Shaping a nanobody against a DUF1573 protein

The target is a DUF1573 domain-containing protein from a Bacteroidota bacterium: MKSRLFALALFLLSLCEINAQAKFVVKDSKKNFGFVKKGEVVKIEYEITNEGNEPLVITGAEISCSCTKVEYSPQPISPGKTIKFYILFDTKTVYDRQDRTLEVLSNDPKGPKTLRYKGIILDKN

The starting nanobody is: QVQLQESGGGLVQPGGSLRLSCAASGFPFSELSMRWYRQAPGEEREFVAFIYWLGNIINYADSVKGRFTISRDNGKNTLYLQMNSLKPEDTAVYFCVAERRGNFRSWGQGTQVTVSS

Backbone model:
Amino acid sequence: MKSRLFALALFLLSLCEINAQAKFVVKDSKKNFGFVKKGEVVKIEYEITNEGNEPLVITGAEISCSCTKVEYSPQPISPGKTIKFYILFDTKTVYDRQDRTLEVLSNDPKGPKTLRYKGIILDKN
Amino acid sequence: QVQLQESGGGLVQPGGSLRLSCAASGFPFSELSMRWYRQAPGEEREFVAFIYWLGNIINYADSVKGRFTISRDNGKNTLYLQMNSLKPEDTAVYFCVAERRGNFRSWGQGTQVTVSS
Repeated sequence: MKSRLFALALFLLSLCEINAQAKFVVKDSKKNFGFVKKGEVVKIEYEITNEGNEPLVITGAEISCSCTKVEYSPQPISPGKTIKFYILFDTKTVYDRQDRTLEVLSNDPKGPKTLRYKGIILDKN
Repeated sequence: QVQLQESGGGLVQPGGSLRLSCAASGFPFSELSMRWYRQAPGEEREFVAFIYWLGNIINYADSVKGRFTISRDNGKNTLYLQMNSLKPEDTAVYFCVAERRGNFRSWGQGTQVTVSS
């Protein structure tokens, strides 16, 4: 009885250590911002949840266009918590159909996560 | 532009220790999240350790936990990796990596660590 209970406790502790990680999960990784007039800054909102059991931190984003910036809190995201992450897309120098991605860097051991945003830029006239 | 220079690599016997350094310049070091990666011949680069720019979050690869310690000295603009209980499997080129908020990674040139009897 006691030896089996001790072995079960050690096994459960081992399982907890195997699962220790931060986990970056986005509810909807692809956003369609619709139709916007050229010259507007489009603010695109994503919900990021830490589904891991260690604090999640966002360390940056890999962005290929000066038209795009990101906004997020530098604070660690506690296990189970959801935060807002924003893409700010400046439409001043772009036109027509847009379909873009960026990579969000974090301490998630599965590596960077891709966010996608798409829409159509209308002429002012 | 972030510039990174690793040092402190060398040849060491199994069970020995080395301390790697990575000097950073060209951007405020206290705003950089830092990593160590390593690459053995013919293999892909492998994550080793991470330290957040605020200093309050540290992560290690399972293969190095308890043996390696990442640290930073913002006053000297330097990242460290203390490597203890070294094994032949730790033989690799070790790379320092910096991540800027709202930007991508910058990589150092690497420093060779060889663990052999």

Residues are numbered sequentially along each chain, not by an antibody scheme. Every structure and outcome here comes from a prediction model, so real binding may differ.

The site centers on the target's strand from Thr59 to Glu62, with Leu105 and Ser106 on another strand and loops carrying Val57, Pro74, Pro76 and Asn107. At the start, the nanobody's Ser33 (CDR1), Phe50 and Tyr52 (CDR2) and Glu99 (CDR3) surround the target's Thr59. CDR2 also reaches the prolines, while CDR3 meets Ala61, Glu62 and Leu105. Every swap is in the nanobody and is judged against the current lead, the best design so far.

Round 1. Here Gly55Leu, Glu99Asp and Asn103Phe together raise predicted binding sharply. In CDR2, Leu55 rests against the target's Pro76, where glycine made no steady contact, and neighboring Leu54 gains Pro74. In CDR3, Asp99 keeps the hydrogen bond to the target's Thr59 but leaves Leu105, while Phe103 gives up a backbone hydrogen bond to Ala61 and only grazes it. The nanobody's Arg35 gains a hydrogen bond to Thr59, though its Ile57 and Asn59 shed some contacts. Leucines suit nonpolar proline rings, but no single swap can take the credit. All three carry forward.

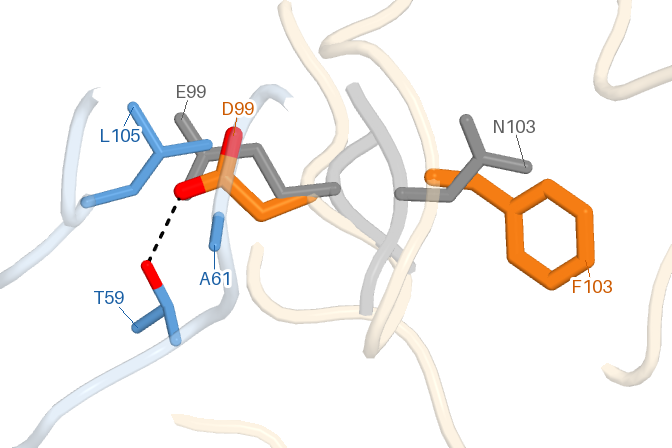
Glu99Asp and Asn103Phe near the target's Thr59, Ala61 and Leu105, with old side chains in gray, new ones in orange and target residues in blue. In every panel, a dashed line is a polar contact in that particular model; the text counts only contacts that most of the models share.

Round 2. Leu54Val, Leu55Gly and Phe103Val seem, in the model, to diminish affinity greatly. Positions 54 and 55 lose their hold on the target's Pro74 and Pro76, and Val103 only brushes Ala61 and Glu62. The nanobody's Trp53 picks up the target's Thr59, but uncovering the prolines probably costs more. The current lead stays.

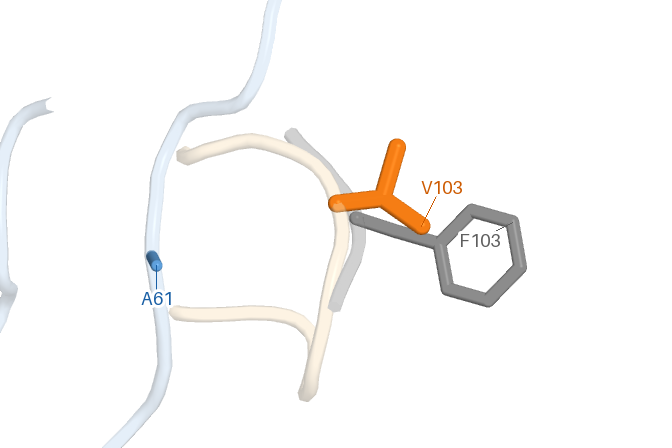
Phe103Val beside the target's Ala61.

Round 3. Incorporating Asn59Arg will, by prediction, reduce affinity substantially. This CDR2 asparagine hydrogen-bonds to the target's Asn107, whereas the longer arginine bonds to the backbone of Ala20. The nanobody's Trp53 gains Pro74, and its Arg35 loses the bond to the target's Thr59. The short amide link to Asn107 appears hard to replace, and the swap is dropped.

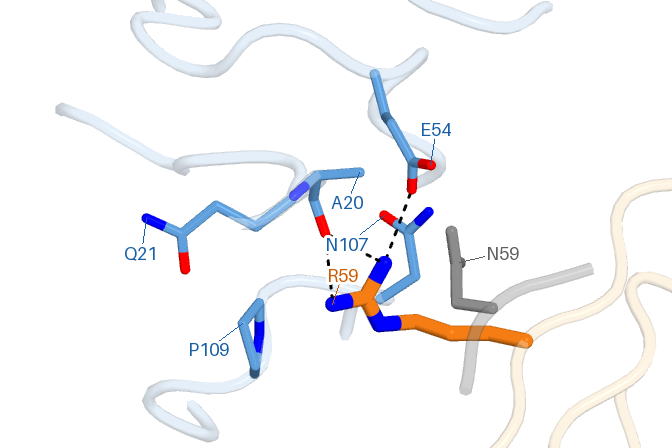
Asn59Arg with the target's Ala20, Gln21, Glu54, Asn107 and Pro109.

Round 4. What happens to modelled binding with Arg105Tyr is that it goes down steeply. Both side chains lie against the target's Leu105, so the contacts do not explain the fall. Losing a positive charge near the target's Glu62 is one possible cause. Arginine stays at this CDR3 position.

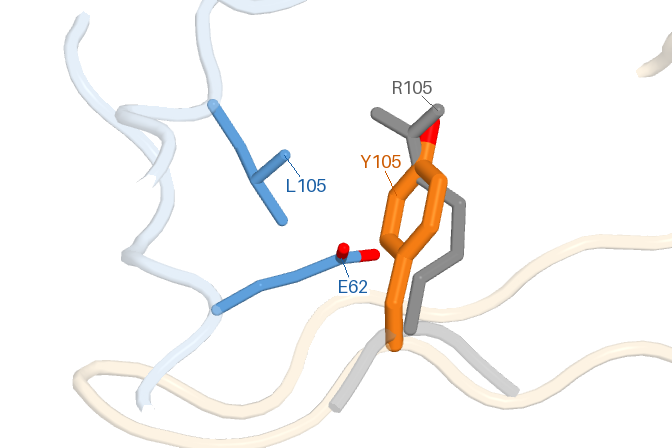
Arg105Tyr beside the target's Glu62 and Leu105.

Round 5. The affinity forecast for Phe50Lys is a large decline from the current lead. Phe50 in CDR2 covers the target's Val57, Thr59 and Asn107, and with lysine the model cannot place the nanobody reliably. A flexible, charged chain is probably a poor substitute for a broad ring on this partly nonpolar patch. Phe50 is kept.

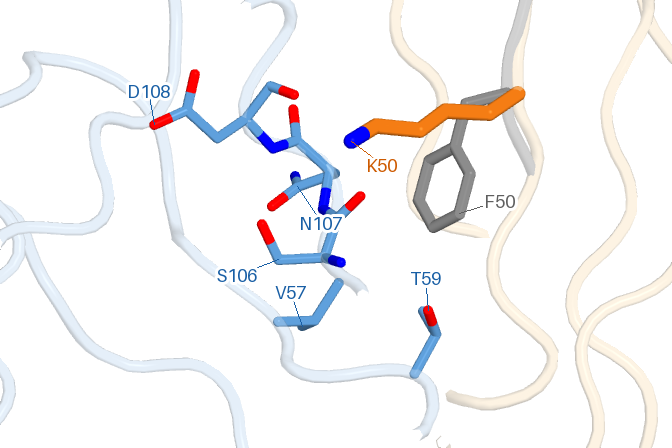
Phe50Lys laid onto the earlier pose, with the target's Val57, Thr59, Ser106, Asn107 and Asp108.

Round 6. Phe104Leu is expected to leave binding about as it is. In CDR3, phenylalanine contacts the target's Glu62 and Ile63, and leucine keeps only Glu62. The ring's extra reach seems to matter little. With nothing clearly gained, the current lead stands.

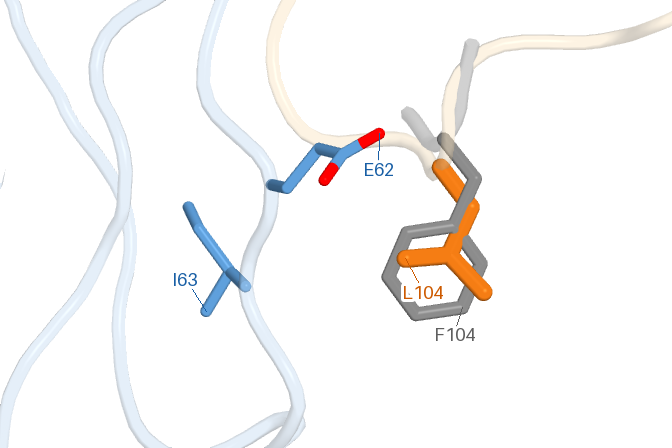
Phe104Leu beside the target's Glu62 and Ile63.

Round 7. Here Arg100Tyr lowers predicted binding by a wide margin. Arg100 only skims the target's Thr59, yet tyrosine leaves the complex without a dependable arrangement. So light a contact does not account for that, and arginine may instead help shape CDR3. It stays.

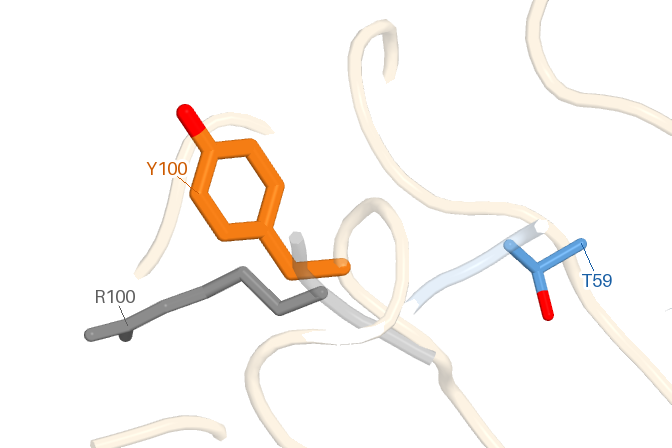
Arg100Tyr laid onto the earlier pose, near the target's Thr59.

Round 8. Ser33Leu seems to diminish computed affinity severely. The small CDR1 serine sits against the target's Thr59, and with leucine the docking becomes uncertain. Several nanobody side chains already crowd that threonine, so there is probably no room for a larger one. Serine remains.

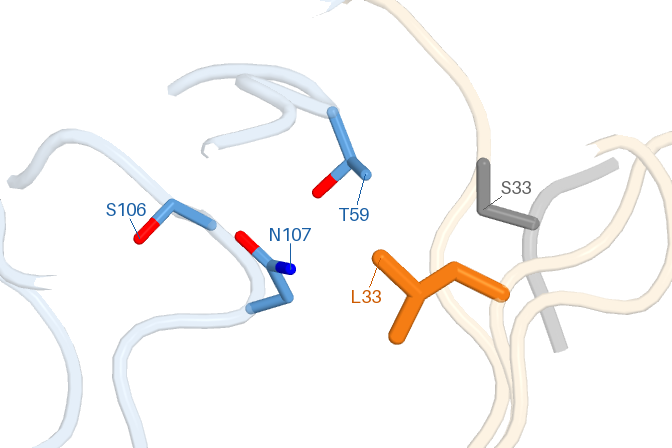
Ser33Leu with the target's Thr59, Ser106 and Asn107.

Round 9. Incorporating Arg101Thr is predicted to boost affinity. Arginine hydrogen-bonds to the backbone of the target's Tyr72, while threonine bonds to the backbone of Ala61. The nanobody's Gly102 now makes backbone-to-backbone hydrogen bonds with Ala61 and Ile63, and Phe103 settles against Ile63. The shorter side chain appears to let CDR3 lie along the target's strand. That evidently outweighs losing the Arg35 bond to the target's Thr59 and the close fit of Phe104 with Glu62. This design becomes the current lead.

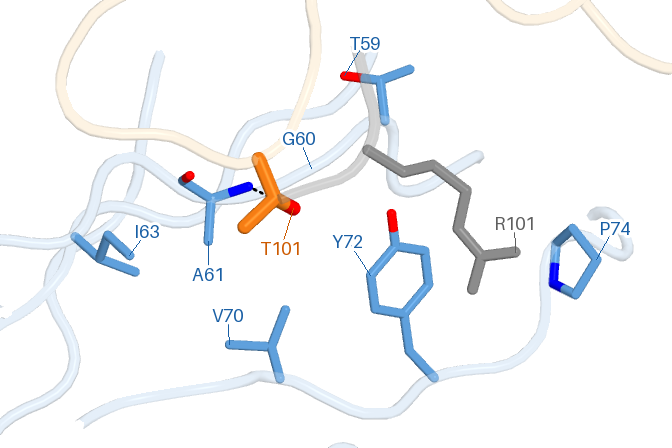
Arg101Thr with the target's Thr59, Gly60, Ala61, Ile63, Val70, Tyr72 and Pro74.

Round 10. With Asn59Met, modelled binding goes down. Methionine touches the target's Asn107 and Pro109 but gives up the hydrogen bond to Asn107. As with arginine earlier, a new contact does not seem to repay the loss of that bond. Asparagine is retained.

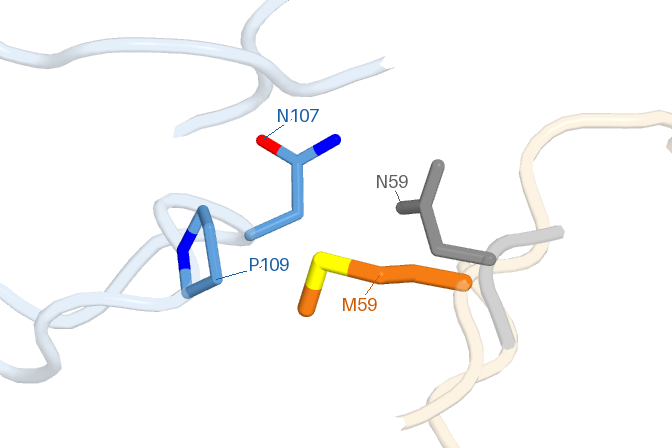
Asn59Met beside the target's Asn107 and Pro109.

Round 11. The forecast for Arg100Tyr, Thr101Glu and Phe103Asn is a steep decline in affinity. In the current lead, Arg100 lightly touches the target's Thr59 to Ala61 and Leu105, Thr101 bonds to Ala61, and Phe103 lies along the loop from Ile63 to Ser66. The variant has no trustworthy placement. Arg100Tyr was already costly alone, so the other swaps cannot be judged separately. None is kept.

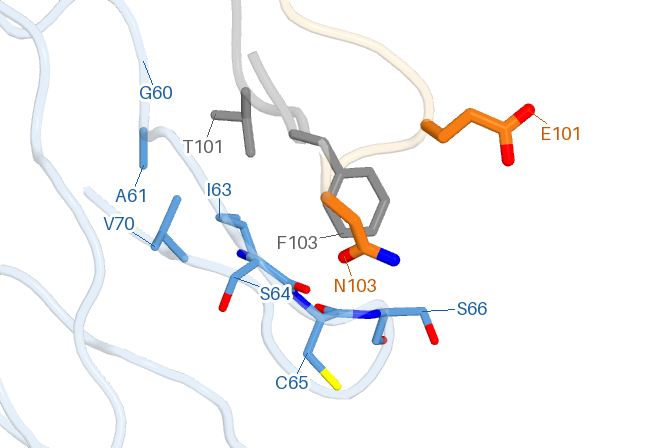
Phe103Asn and Thr101Glu with the target's Gly60, Ala61, Ile63 to Ser66, and Val70.

Round 12. Phe104Tyr is expected to leave binding essentially unchanged. Either ring makes only glancing contact with the target's Glu62, and the added hydroxyl finds no steady partner. Together with the leucine result, this suggests a tolerant position at the rim. Phenylalanine stays.

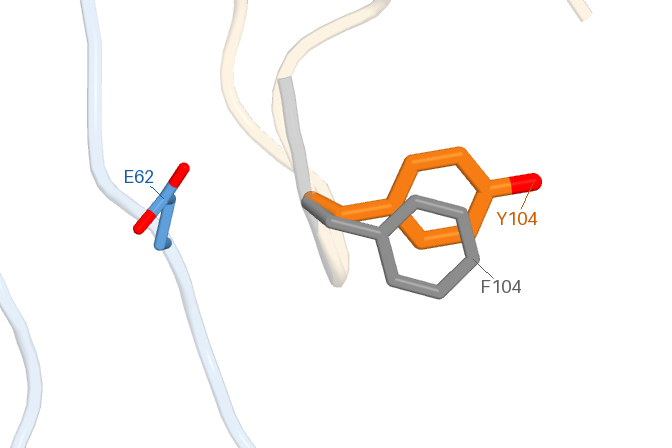
Phe104Tyr beside the target's Glu62.

Round 13. Here Tyr52Phe, Arg100Leu and Thr101Phe lower predicted binding dramatically. Tyr52 lies against the target's Val57 and Thr59 and hydrogen-bonds to the backbone of Pro74. The swaps remove its hydroxyl, the charge at 100 and the small polar side chain that bonds to Ala61, and the model no longer settles on a pose. Any of them could be responsible, and all are discarded.

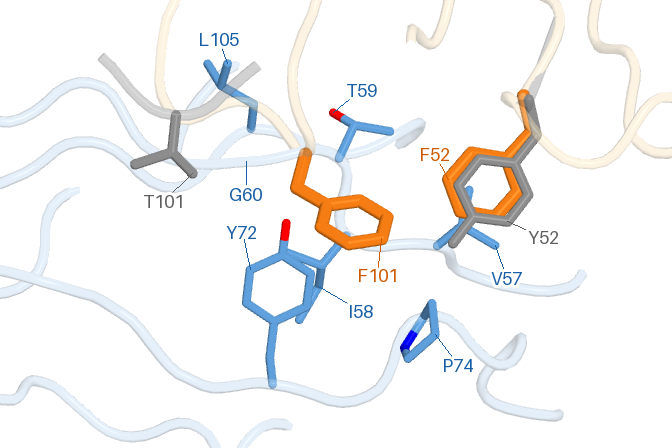
Tyr52Phe and Thr101Phe laid onto the earlier pose, with the target's Val57 to Gly60, Tyr72, Pro74 and Leu105.

Round 14. Asp99Glu, Arg100Tyr and Thr101Arg seem to diminish modelled affinity greatly. Glu99 still hydrogen-bonds to the target's Thr59 and touches Leu105, but Tyr100 brushes only Thr59, and Arg101 trades the Ala61 bond for a backbone pairing with Thr59. Gly102 loses both backbone bonds, and Phe103 leaves Ile63. This fits the idea that threonine lets CDR3 align with the strand, although the other swaps may contribute. The current lead holds.

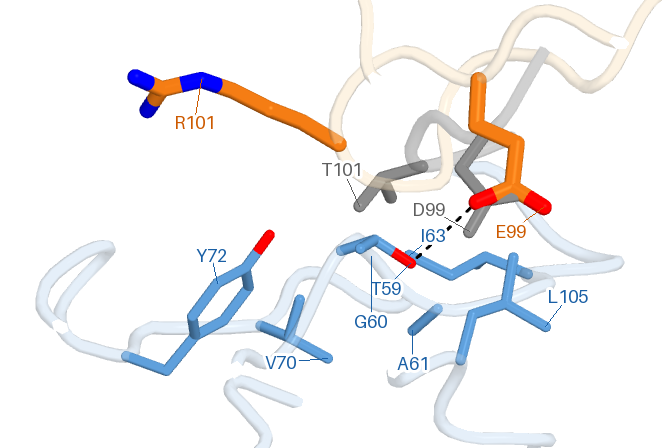
Thr101Arg and Asp99Glu with the target's Thr59 to Ala61, Ile63, Val70, Tyr72 and Leu105.

Round 15. Incorporating Phe50Leu is predicted to reduce affinity heavily. With leucine replacing the ring over the target's Val57, Thr59 and Asn107, the binding arrangement becomes unclear. Since leucine fares badly just as lysine does, being nonpolar is apparently not enough, and the ring's size and flatness probably matter. Phe50 stays.

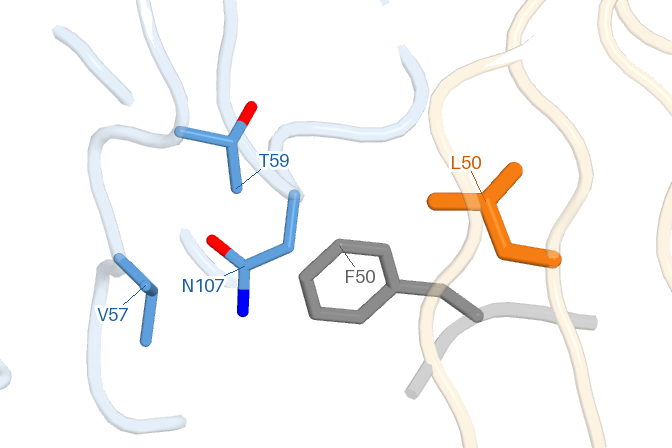
Phe50Leu with the target's Val57, Thr59 and Asn107.

Round 16. With Ser33Val, Arg35His and Asn59Gln, computed binding goes far down. The original residues respectively touch the target's Thr59, hydrogen-bond to the backbone of Ser106 and hydrogen-bond to Asn107. The variant cannot be positioned with confidence. Valine may crowd, histidine may fall short and glutamine may overreach, but their effects cannot be separated. None carries forward.

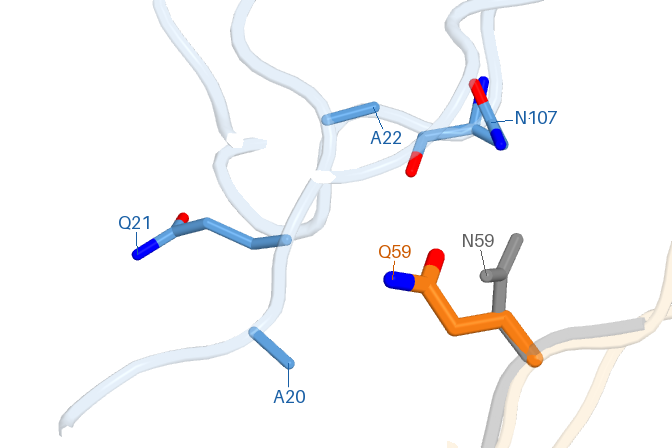
Asn59Gln laid onto the earlier pose, with the target's Ala20, Gln21, Ala22 and Asn107.

The best design overall comes from round 9 and carries Gly55Leu, Glu99Asp, Arg101Thr and Asn103Phe. It has a confidently modelled interface and is predicted to bind far better than the start: QVQLQESGGGLVQPGGSLRLSCAASGFPFSELSMRWYRQAPGEEREFVAFIYWLLNIINYADSVKGRFTISRDNGKNTLYLQMNSLKPEDTAVYFCVADRTGFFRSWGQGTQVTVSS

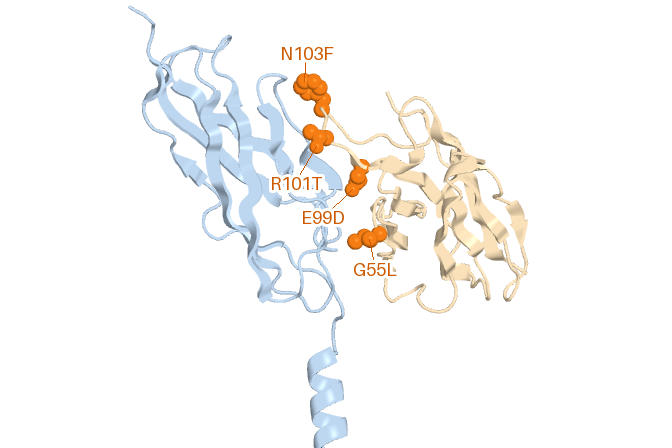
The whole final complex, with the target in pale blue, the nanobody in pale orange and side chains that differ from the start as orange spheres.

So what does this target want? Around its Thr59, the predictions favor a nanobody with a small residue at 33, an aromatic ring at 50 and a hydrogen-bonding acid at 99. They favor asparagine at nanobody position 59 to bond with the target's Asn107. Leucines at 54 and 55 cover the target's prolines, and Tyr52 and Arg35 bond to its backbone, though these positions were only changed in groups.

In CDR3, the predictions favor a short polar threonine at 101, with Gly102 pairing along the target's backbone and Phe103 against the loop from Ile63 to Ser66. They also favor keeping the arginines at 100 and 105, the latter forming a salt bridge with the target's Glu62 in the final model. Position 104 accepts phenylalanine, leucine or tyrosine. The changes they weigh against are added bulk at 33, loss of the ring at 50, longer side chains at 59 or 101, and tyrosine in place of Arg100 or Arg105.